Our target is NrdH-redoxin from an Actinomycetes bacterium: MTAVTYYGAEWCSDCRRSKKLMDTLGVAYLEQNVEESAELAAKAEAIAGRKNIPVIVFEDGVHLVEPSDADLYAELKIRGLAT

We start from this nanobody, numbered sequentially rather than by an antibody scheme: QVQLVESGGSLVQPGGSLRLSCAASGRTDSIYSMGWFRQAPGKEREFVAAILLKTGKTNYADSAKGRFTLSRDNTKNTVYLQMNSLKPDDTAVYYCAAVGGRRRGGATESDIYWGQGTQVTVSS

Predicted starting complex, target first:
């Protein structure tokens, strides 16, 4: 559906930072709040291979785990997903 | 581990042309995209152009469209940025970036590699 799926939590400052960057860049993403279910938390962990969040997943299955703003910006721009 | 080496930066007059190149070495078989960013003094690093290596699909920043062309060497992990109709506003350090996938369990995690940069100065 969307090109980006974001797994995160509101208590997580790194998650909020990455979410704010995506909002600022006009990126369409599906937010998956891992606080809402153990299933979502398990999905994020399975993708990342570790418990760290946020996990940001692109349409081709490639993902980022706890990216810096610089790396997230670059990936989004390279993929043509950001304005 | 991937290393990127940029070259081709120079001083040119307004209206001139330059061709930047970026050669990737090391563990390059996992690289799926390469591109260019630039940073002018006192500004944030900004996107210029990128290419998806499997499909050849390119995208360009609005500031680059119609003047810059990104291409690749079919036999090497090298990309080129042809910059035409250069303006003083194009003055910046140009950084090559490569995005590679790293297998982690059954999934692919992105890694981004940056070059050291090459200076482009457009001035009379």
């Amino acid at each position: 559906m969307t090109a980006v799926t974001y797994y995160g939590a509101e208590w997580c400052s790194d998650c909020r930072r990455s979410k704010k960057l995506m909002d600022t860049l006009g990126v369409a993403y599906l937010e998956q709040n891992v606080e809402e279910s153990a299933e979502l938390a398990a999905k994020a962990e399975a993708i990342a291979g570790r418990k760290n969040i946020p996990v940001i997943v692109f349409e081709d299955g490639v993902h980022l785990v706890e990216p810096s703003d610089a790396d997230l910006y670059a990936e989004l721009k390279i993929r043509g997903l950001a304005t | 581990q991937v290393q990127l080496v940029e070259s081709g930066g120079s001083l040119v007059q307004p209206g001139g042309s330059l061709r930047l190149s970026c050669a990737a070495s090391g563990r390059t078989d996992s690289i799926y995209s390469m591109g260019w960013f630039r940073q002018a003094p006192g500004k944030e690093r900004e996107f210029v152009a990128a290419i998806l290596l499997k499909t050849g699909k390119t995208n360009y920043a609005d500031s680059a469209k119609g003047r810059f062309t990104l291409s690749r060497d079919n036999t090497k992990n090298t990309v080129y940025l042809q910059m035409n109709s250069l303006k003083p506003d194009d003055t910046a350090v140009y950084y090559c970036a490569a995005v590679g996938g790293r297998r982690r369990g059954g999934a692919t995690e992105s890694d981004i590699y940056w070059g050291q940069g090459t200076q482009v100065t457009v001035s009379s």

Every structure and effect we discuss is a model's prediction, plausible but never checked by experiment.

The first mutant is S33D, in CDR1 of the starting nanobody, which serves as our template. Ser33 only grazes the target's Ile78. The mutation is predicted to weaken binding. Asp33 makes a hydrogen bond to the target's Tyr73 and a salt bridge with Lys77, but the nanobody now sits differently. Accommodating a larger, charged side chain here may cost more than those new bonds return.

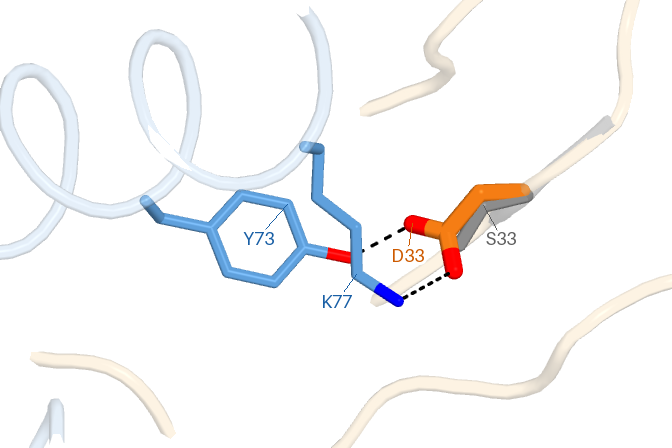
S33D near target Tyr73 and Lys77, with the old binder laid onto the new pose, the old side chain gray, the new one orange and target residues blue. Dashes in these pictures mark polar contacts in a single prediction; only those that persist from model to model count as bonds in the text.

Next is N59D, in CDR2, where Asn59 lightly touches the target's Lys77, Ile78 and Gly80. This mutant ranks far lower, and the model cannot place it reliably. Aspartate has nearly the same shape as asparagine, so the likely trouble is the added charge or the loss of the amide's hydrogen bond donor.

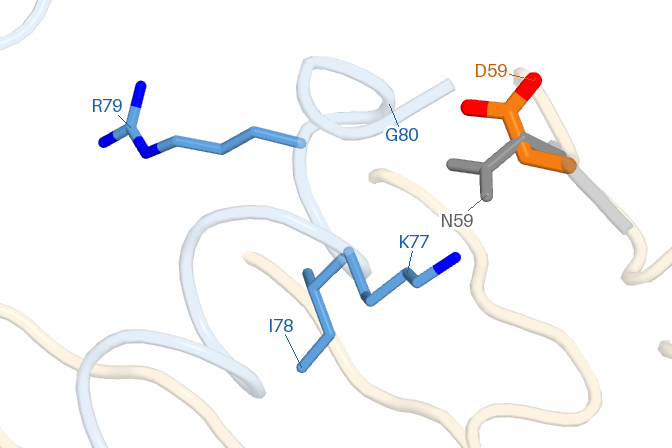
N59D beside target Lys77, Ile78, Arg79 and Gly80.

E109S takes us to CDR3. Glu109 forms a salt bridge with the target's Arg50 and lies against His63 and Val65. The mutation is expected to hurt badly, and no dependable binding arrangement emerges. Serine is short and neutral, so it presumably gives up both the charge pairing and much of the packing.

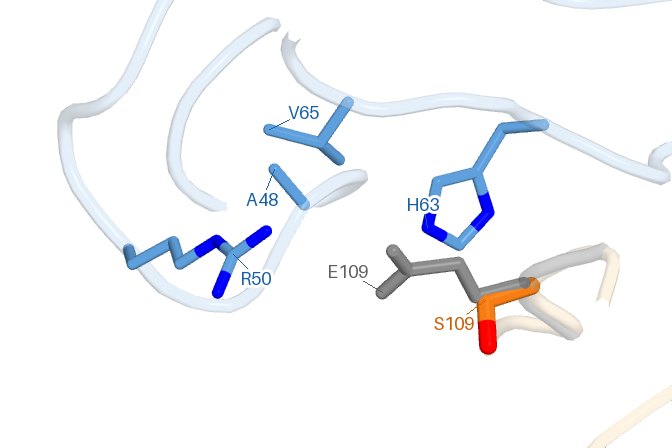
E109S with target Ala48, Arg50, His63 and Val65.

E109H puts a polar ring in place of that same glutamate, opposite the target's Arg50. It is computed to be strongly unfavorable, leaving the pose uncertain. Histidine offers more bulk than serine and can form hydrogen bonds, but apparently neither substitutes for a negative charge.

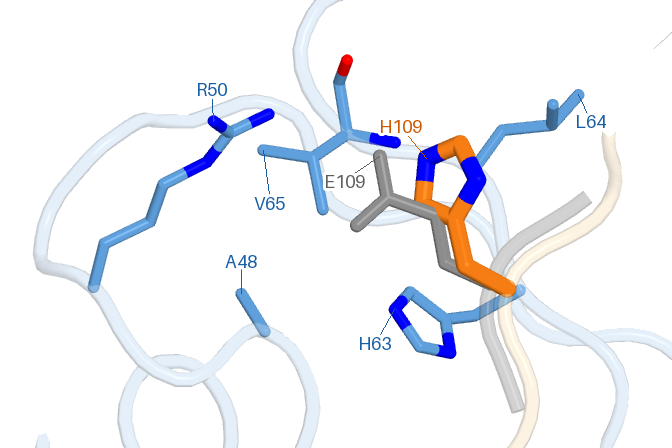
E109H among target Arg50, His63, Leu64 and Val65.

One residue along, we have S110Y. Ser110 pairs its backbone with that of the target's His63, rests on Leu64 and hydrogen bonds to Glu75. The mutation is predicted to destabilize the complex severely. We have no trustworthy new contacts to inspect, but where two backbones run this close, there is probably little room for a tyrosine ring.

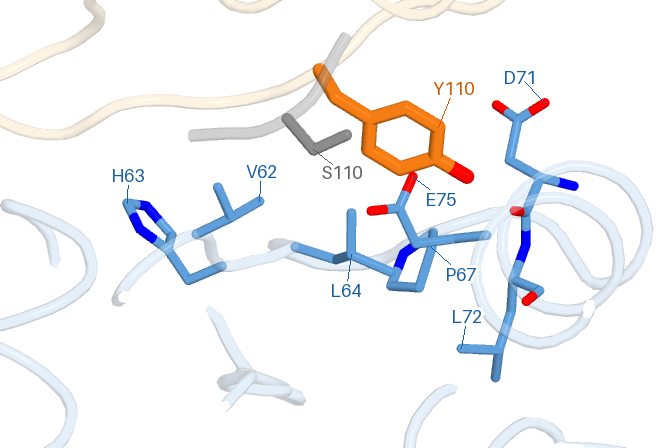
S110Y surrounded by target residues including His63, Leu64, Asp71 and Glu75.

Now consider a double mutant in CDR3, V99Q/T108Y. Val99 brushes the target's Glu75 and Ile78, while Thr108 sits against Val62 and makes backbone hydrogen bonds with His63. The pair ranks far below the template, with no well-defined pose. Tyrosine might disrupt the backbone pairing, or glutamine might be too polar beside the target's Ile78; we cannot separate the two.

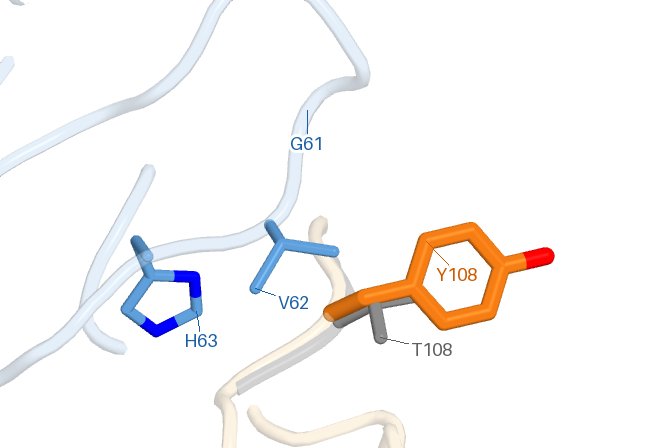
T108Y next to target Gly61, Val62 and His63.

S110F returns to the serine that contacts the target's His63, Leu64 and Glu75. It is predicted to weaken binding greatly, and the nanobody's placement becomes unreliable. Since phenylalanine fares like tyrosine, the likely problem is the bulky ring, together with the loss of serine's well-placed hydroxyl.

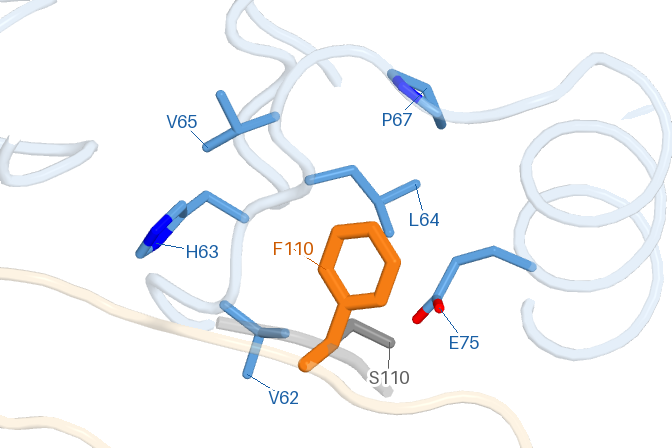
S110F laid onto the template's pose, near target His63, Leu64, Pro67 and Glu75.

Y32K/S110T changes that serine along with Tyr32 in CDR1, which hydrogen bonds to the target's Glu75 and Arg79. The combination is computed to be highly unfavorable and yields no convincing complex. Threonine keeps a hydroxyl, but its extra methyl may crowd the site, and lysine could be repelled by the target's Arg79. Either mutation could be responsible.

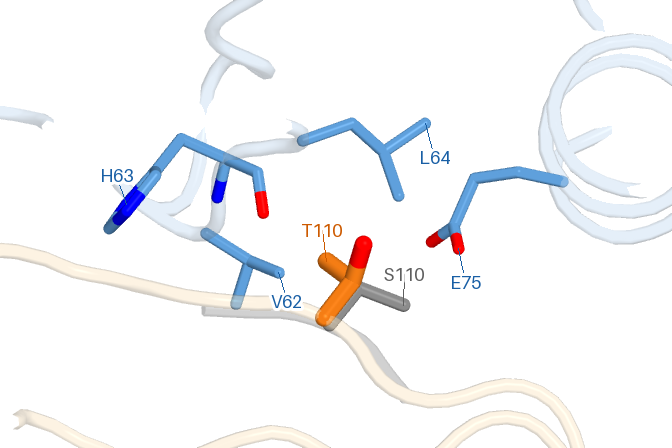
S110T laid onto the template's pose, with target Val62, His63, Leu64 and Glu75.

With E109Y, an aromatic side chain replaces the glutamate that reaches across the target's His63 and Val65 to Arg50. This mutant ranks much lower, and its contacts cannot be assigned with confidence. Whatever packing a ring might offer, it does not seem to make up for the salt bridge.

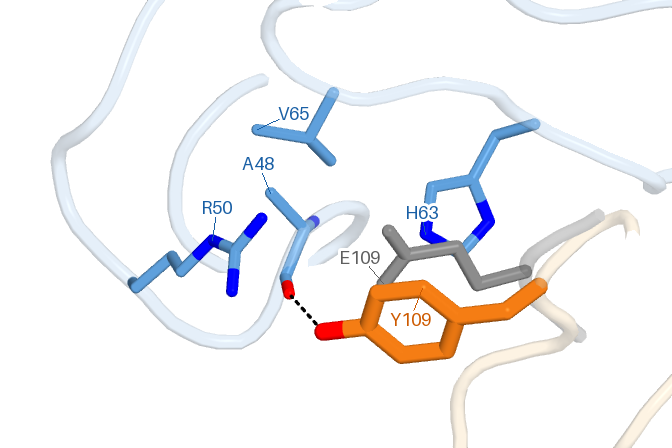
E109Y facing target Ala48, Arg50, His63 and Val65.

R104K/T108S combines two conservative mutations in CDR3. Arg104 lies against the target's Arg50, positive beside positive, and Thr108 contacts the target's Val62 and His63. Together they are expected to hurt a great deal, and the model finds no reliable pose. Lysine retains the like charge, while serine drops a methyl that may support packing and loop shape, though neither effect is isolated here.

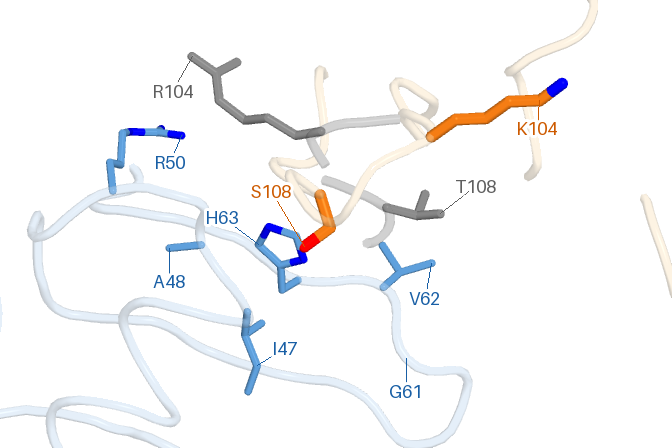
R104K/T108S laid onto the template's pose, near target Arg50, Val62 and His63.

A107V enlarges a CDR3 alanine that makes only glancing contact with the target's Ile47 and His63. The mutation is computed to be unfavorable. Val107 does pack against the target's His63, so the contacts alone do not explain the result. Perhaps a branched, nonpolar side chain suits this part of the loop poorly.

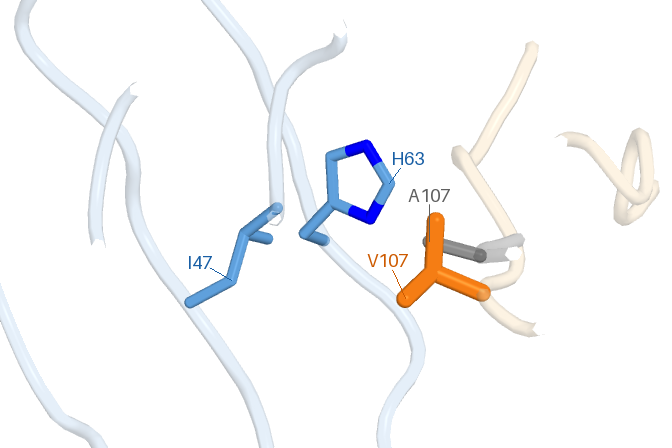
A107V beside target Ile47 and His63.

E109L offers a hydrophobic replacement for the glutamate that pairs with the target's Arg50 and leans on His63 and Val65. It is predicted to destabilize the complex greatly, with no clear binding mode left. Leucine could in principle supply nonpolar packing, which again suggests that the carboxylate matters.

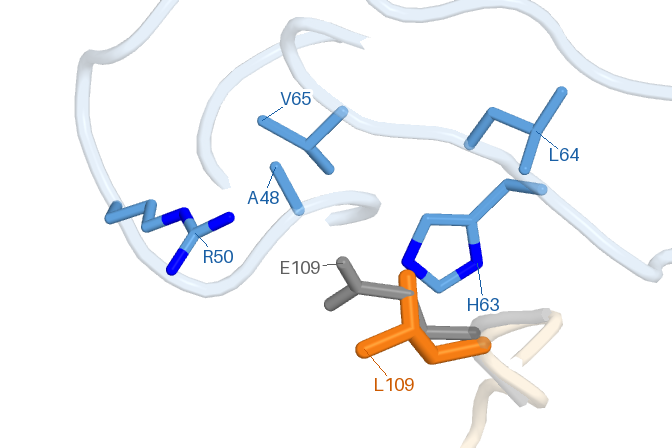
E109L with target Arg50, His63, Leu64 and Val65.

Over in CDR2, K57R changes a lysine that has no lasting contact with the target. The mutant ranks about level with the template and is not adopted. Arg57 finds no steady partner either, as we might expect when one positive residue replaces another outside the interface.

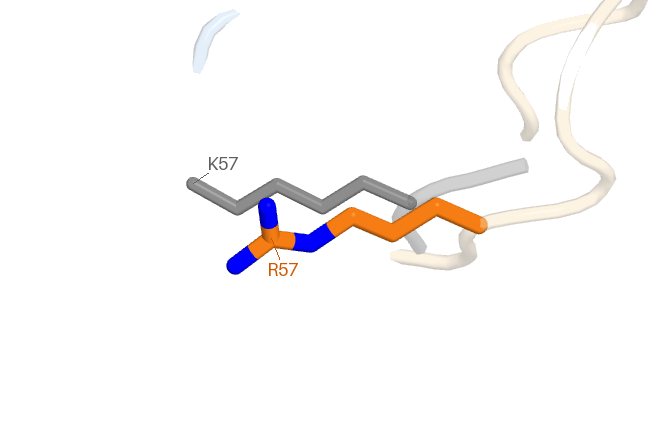
K57R, with no target residue close enough to be drawn.

E109D keeps the negative charge that faces the target's Arg50 and shortens the side chain by one carbon. It is predicted to weaken binding sharply, and again the pose is undetermined. So charge alone seems insufficient: glutamate's length is probably needed to reach the target's Arg50 while covering His63 and Val65.

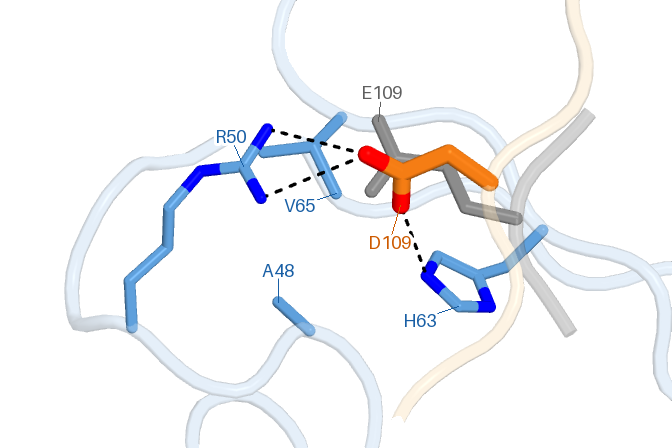
E109D opposite target Ala48, Arg50, His63 and Val65.

Next comes L52R/A107S. Leu52, in CDR2, has no consistent target contact, and Ala107 skims the target's Ile47 and His63. The pair is predicted to strengthen binding and becomes our template. Ser107 hydrogen bonds to the target's His63, while Arg52 just reaches Asp60. Elsewhere, the binder's Val99 and Ile112 gain packing against the target's Ile78 and Glu75, respectively. A small polar residue may suit position 107 better than valine did, but we cannot assign the gain to either mutation alone.

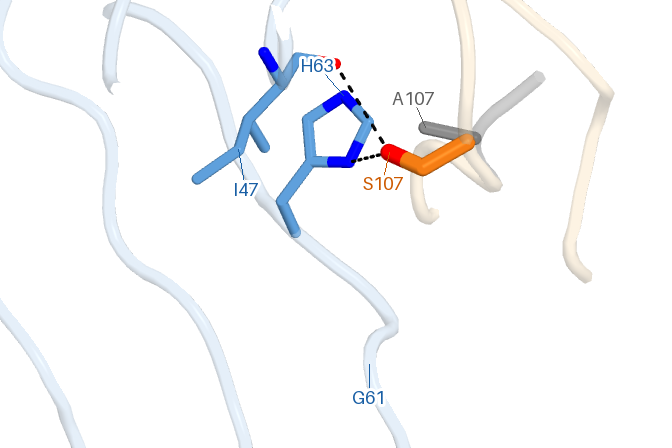
A107S with target Ile47, Gly61 and His63.

On this template, G106I adds a side chain to a CDR3 glycine in faint contact with the target's Ala46 and Ile47. The effect is computed to be roughly neutral, so glycine stays. Ile106 packs against both residues and forms a backbone hydrogen bond with the target's Ala46. Those gains may be offset by losing the backbone conformations that glycine allows.

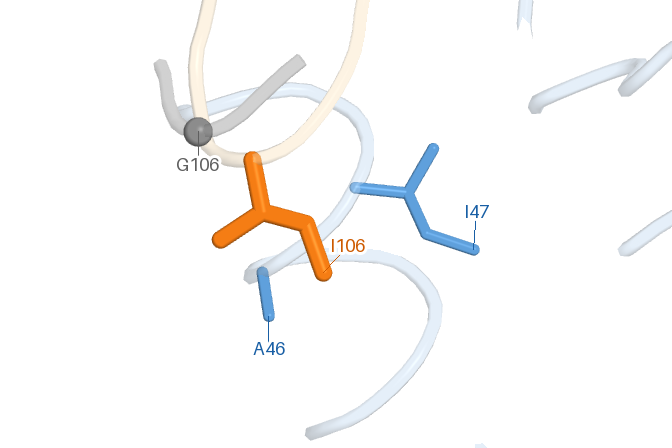
G106I alongside target Ala46 and Ile47.

S33G removes the side chain of the CDR1 serine that grazes the target's Ile78. It is expected to help, and we carry it forward. Gly33 has the same marginal contact, but other residues adjust. The binder's Phe37, Val99 and Arg104 gain packing on the target's Lys77, Glu75 and Arg50, respectively, while its Phe47 loses packing on the target's Ile78 and its Ile112 on Glu75. Taken with the aspartate result, this suggests that a minimal residue here lets the surrounding surface settle better.

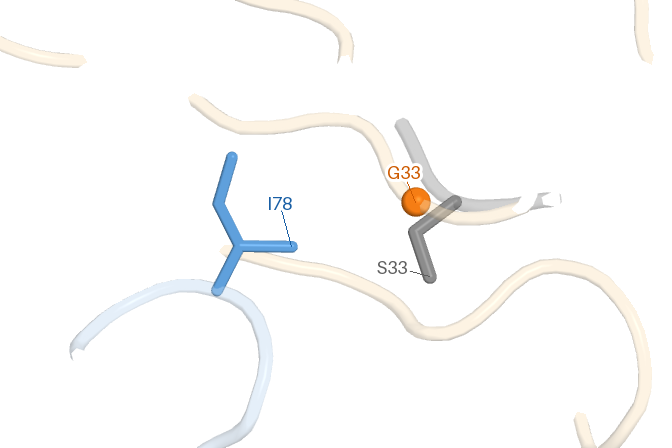
S33G near target Ile78.

R104V replaces the CDR3 arginine that presses against the target's similarly charged Arg50. The mutation is predicted to stabilize the complex and joins the template. Val104 only lightly touches the target's Ile47, Ala48 and Gly49, so relief of charge repulsion is the likeliest explanation. Meanwhile, the binder's Arg52 comes to rest on the target's Arg79, and the target's His63 gains a hydrogen bond with the binder's Glu109 while losing the one with Ser107.

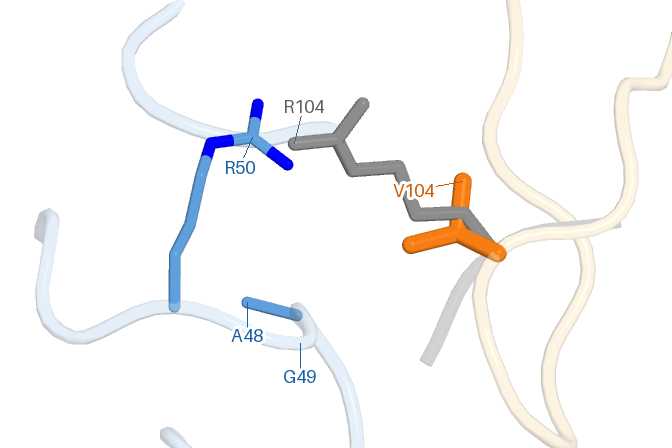
R104V beside target Ala48, Gly49 and Arg50.

In Y32K/S110N, both original residues hydrogen bond to the target's Glu75, and Ser110 also contacts the target's His63 and Leu64. This mutant ranks far lower, without a credible pose. Asparagine, like every replacement tried at 110, is larger than serine, which fits a tight site. But Y32K is never tested alone, so its share remains unknown.

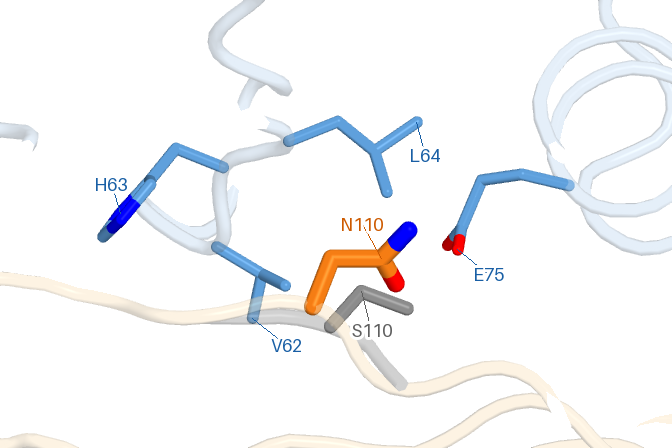
S110N laid onto the template's pose, with target Val62, His63, Leu64 and Glu75.

The best design overall therefore carries S33G/L52R/R104V/A107S. It ranks far above the starting nanobody, and its interface is predicted with confidence. Here is its sequence: QVQLVESGGSLVQPGGSLRLSCAASGRTDSIYGMGWFRQAPGKEREFVAAIRLKTGKTNYADSAKGRFTLSRDNTKNTVYLQMNSLKPDDTAVYYCAAVGGRRVGGSTESDIYWGQGTQVTVSS

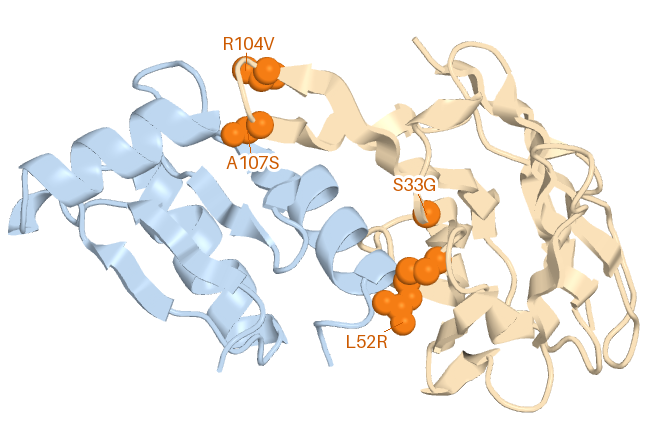
The whole final complex, with the target pale blue, the binder pale orange and the side chains that differ from the start as orange spheres.

So what does this target want from a binder? The predictions favor a CDR3 in which Thr108 and Ser110 pair with the backbone of the target's His63 while resting on its Val62 and Leu64. Between them, position 109 favors glutamate over every alternative tried, probably because it has both the charge and the reach for the target's Arg50. Position 110 favors a small serine, which joins the binder's Tyr32 in hydrogen bonding to the target's Glu75.

The other main surface is the target's helix from Asp71 to Arg79. The binder covers it with the aromatic framework residues Phe37, Phe47 and Trp114 and the nonpolar Ala50, Val99 and Ile112, although of these only Val99 is ever varied. At the helix's end, the binder's Asn59 and Arg52 hydrogen bond to the backbone of the target's Lys77 and Arg79, respectively, which suggests keeping donors there.

Around that core, the predictions favor glycine at binder position 33, an uncharged valine at 104, and serine at 107 in company with arginine at 52. They disfavor aspartate at 33, 59 or 109, valine at 107, aromatic rings at 110 and, apparently, positive charge beside the target's Arg50. And they do not reward extra contacts as such: against this target, removing a side chain or a repulsive charge can do more for predicted binding than adding a bond.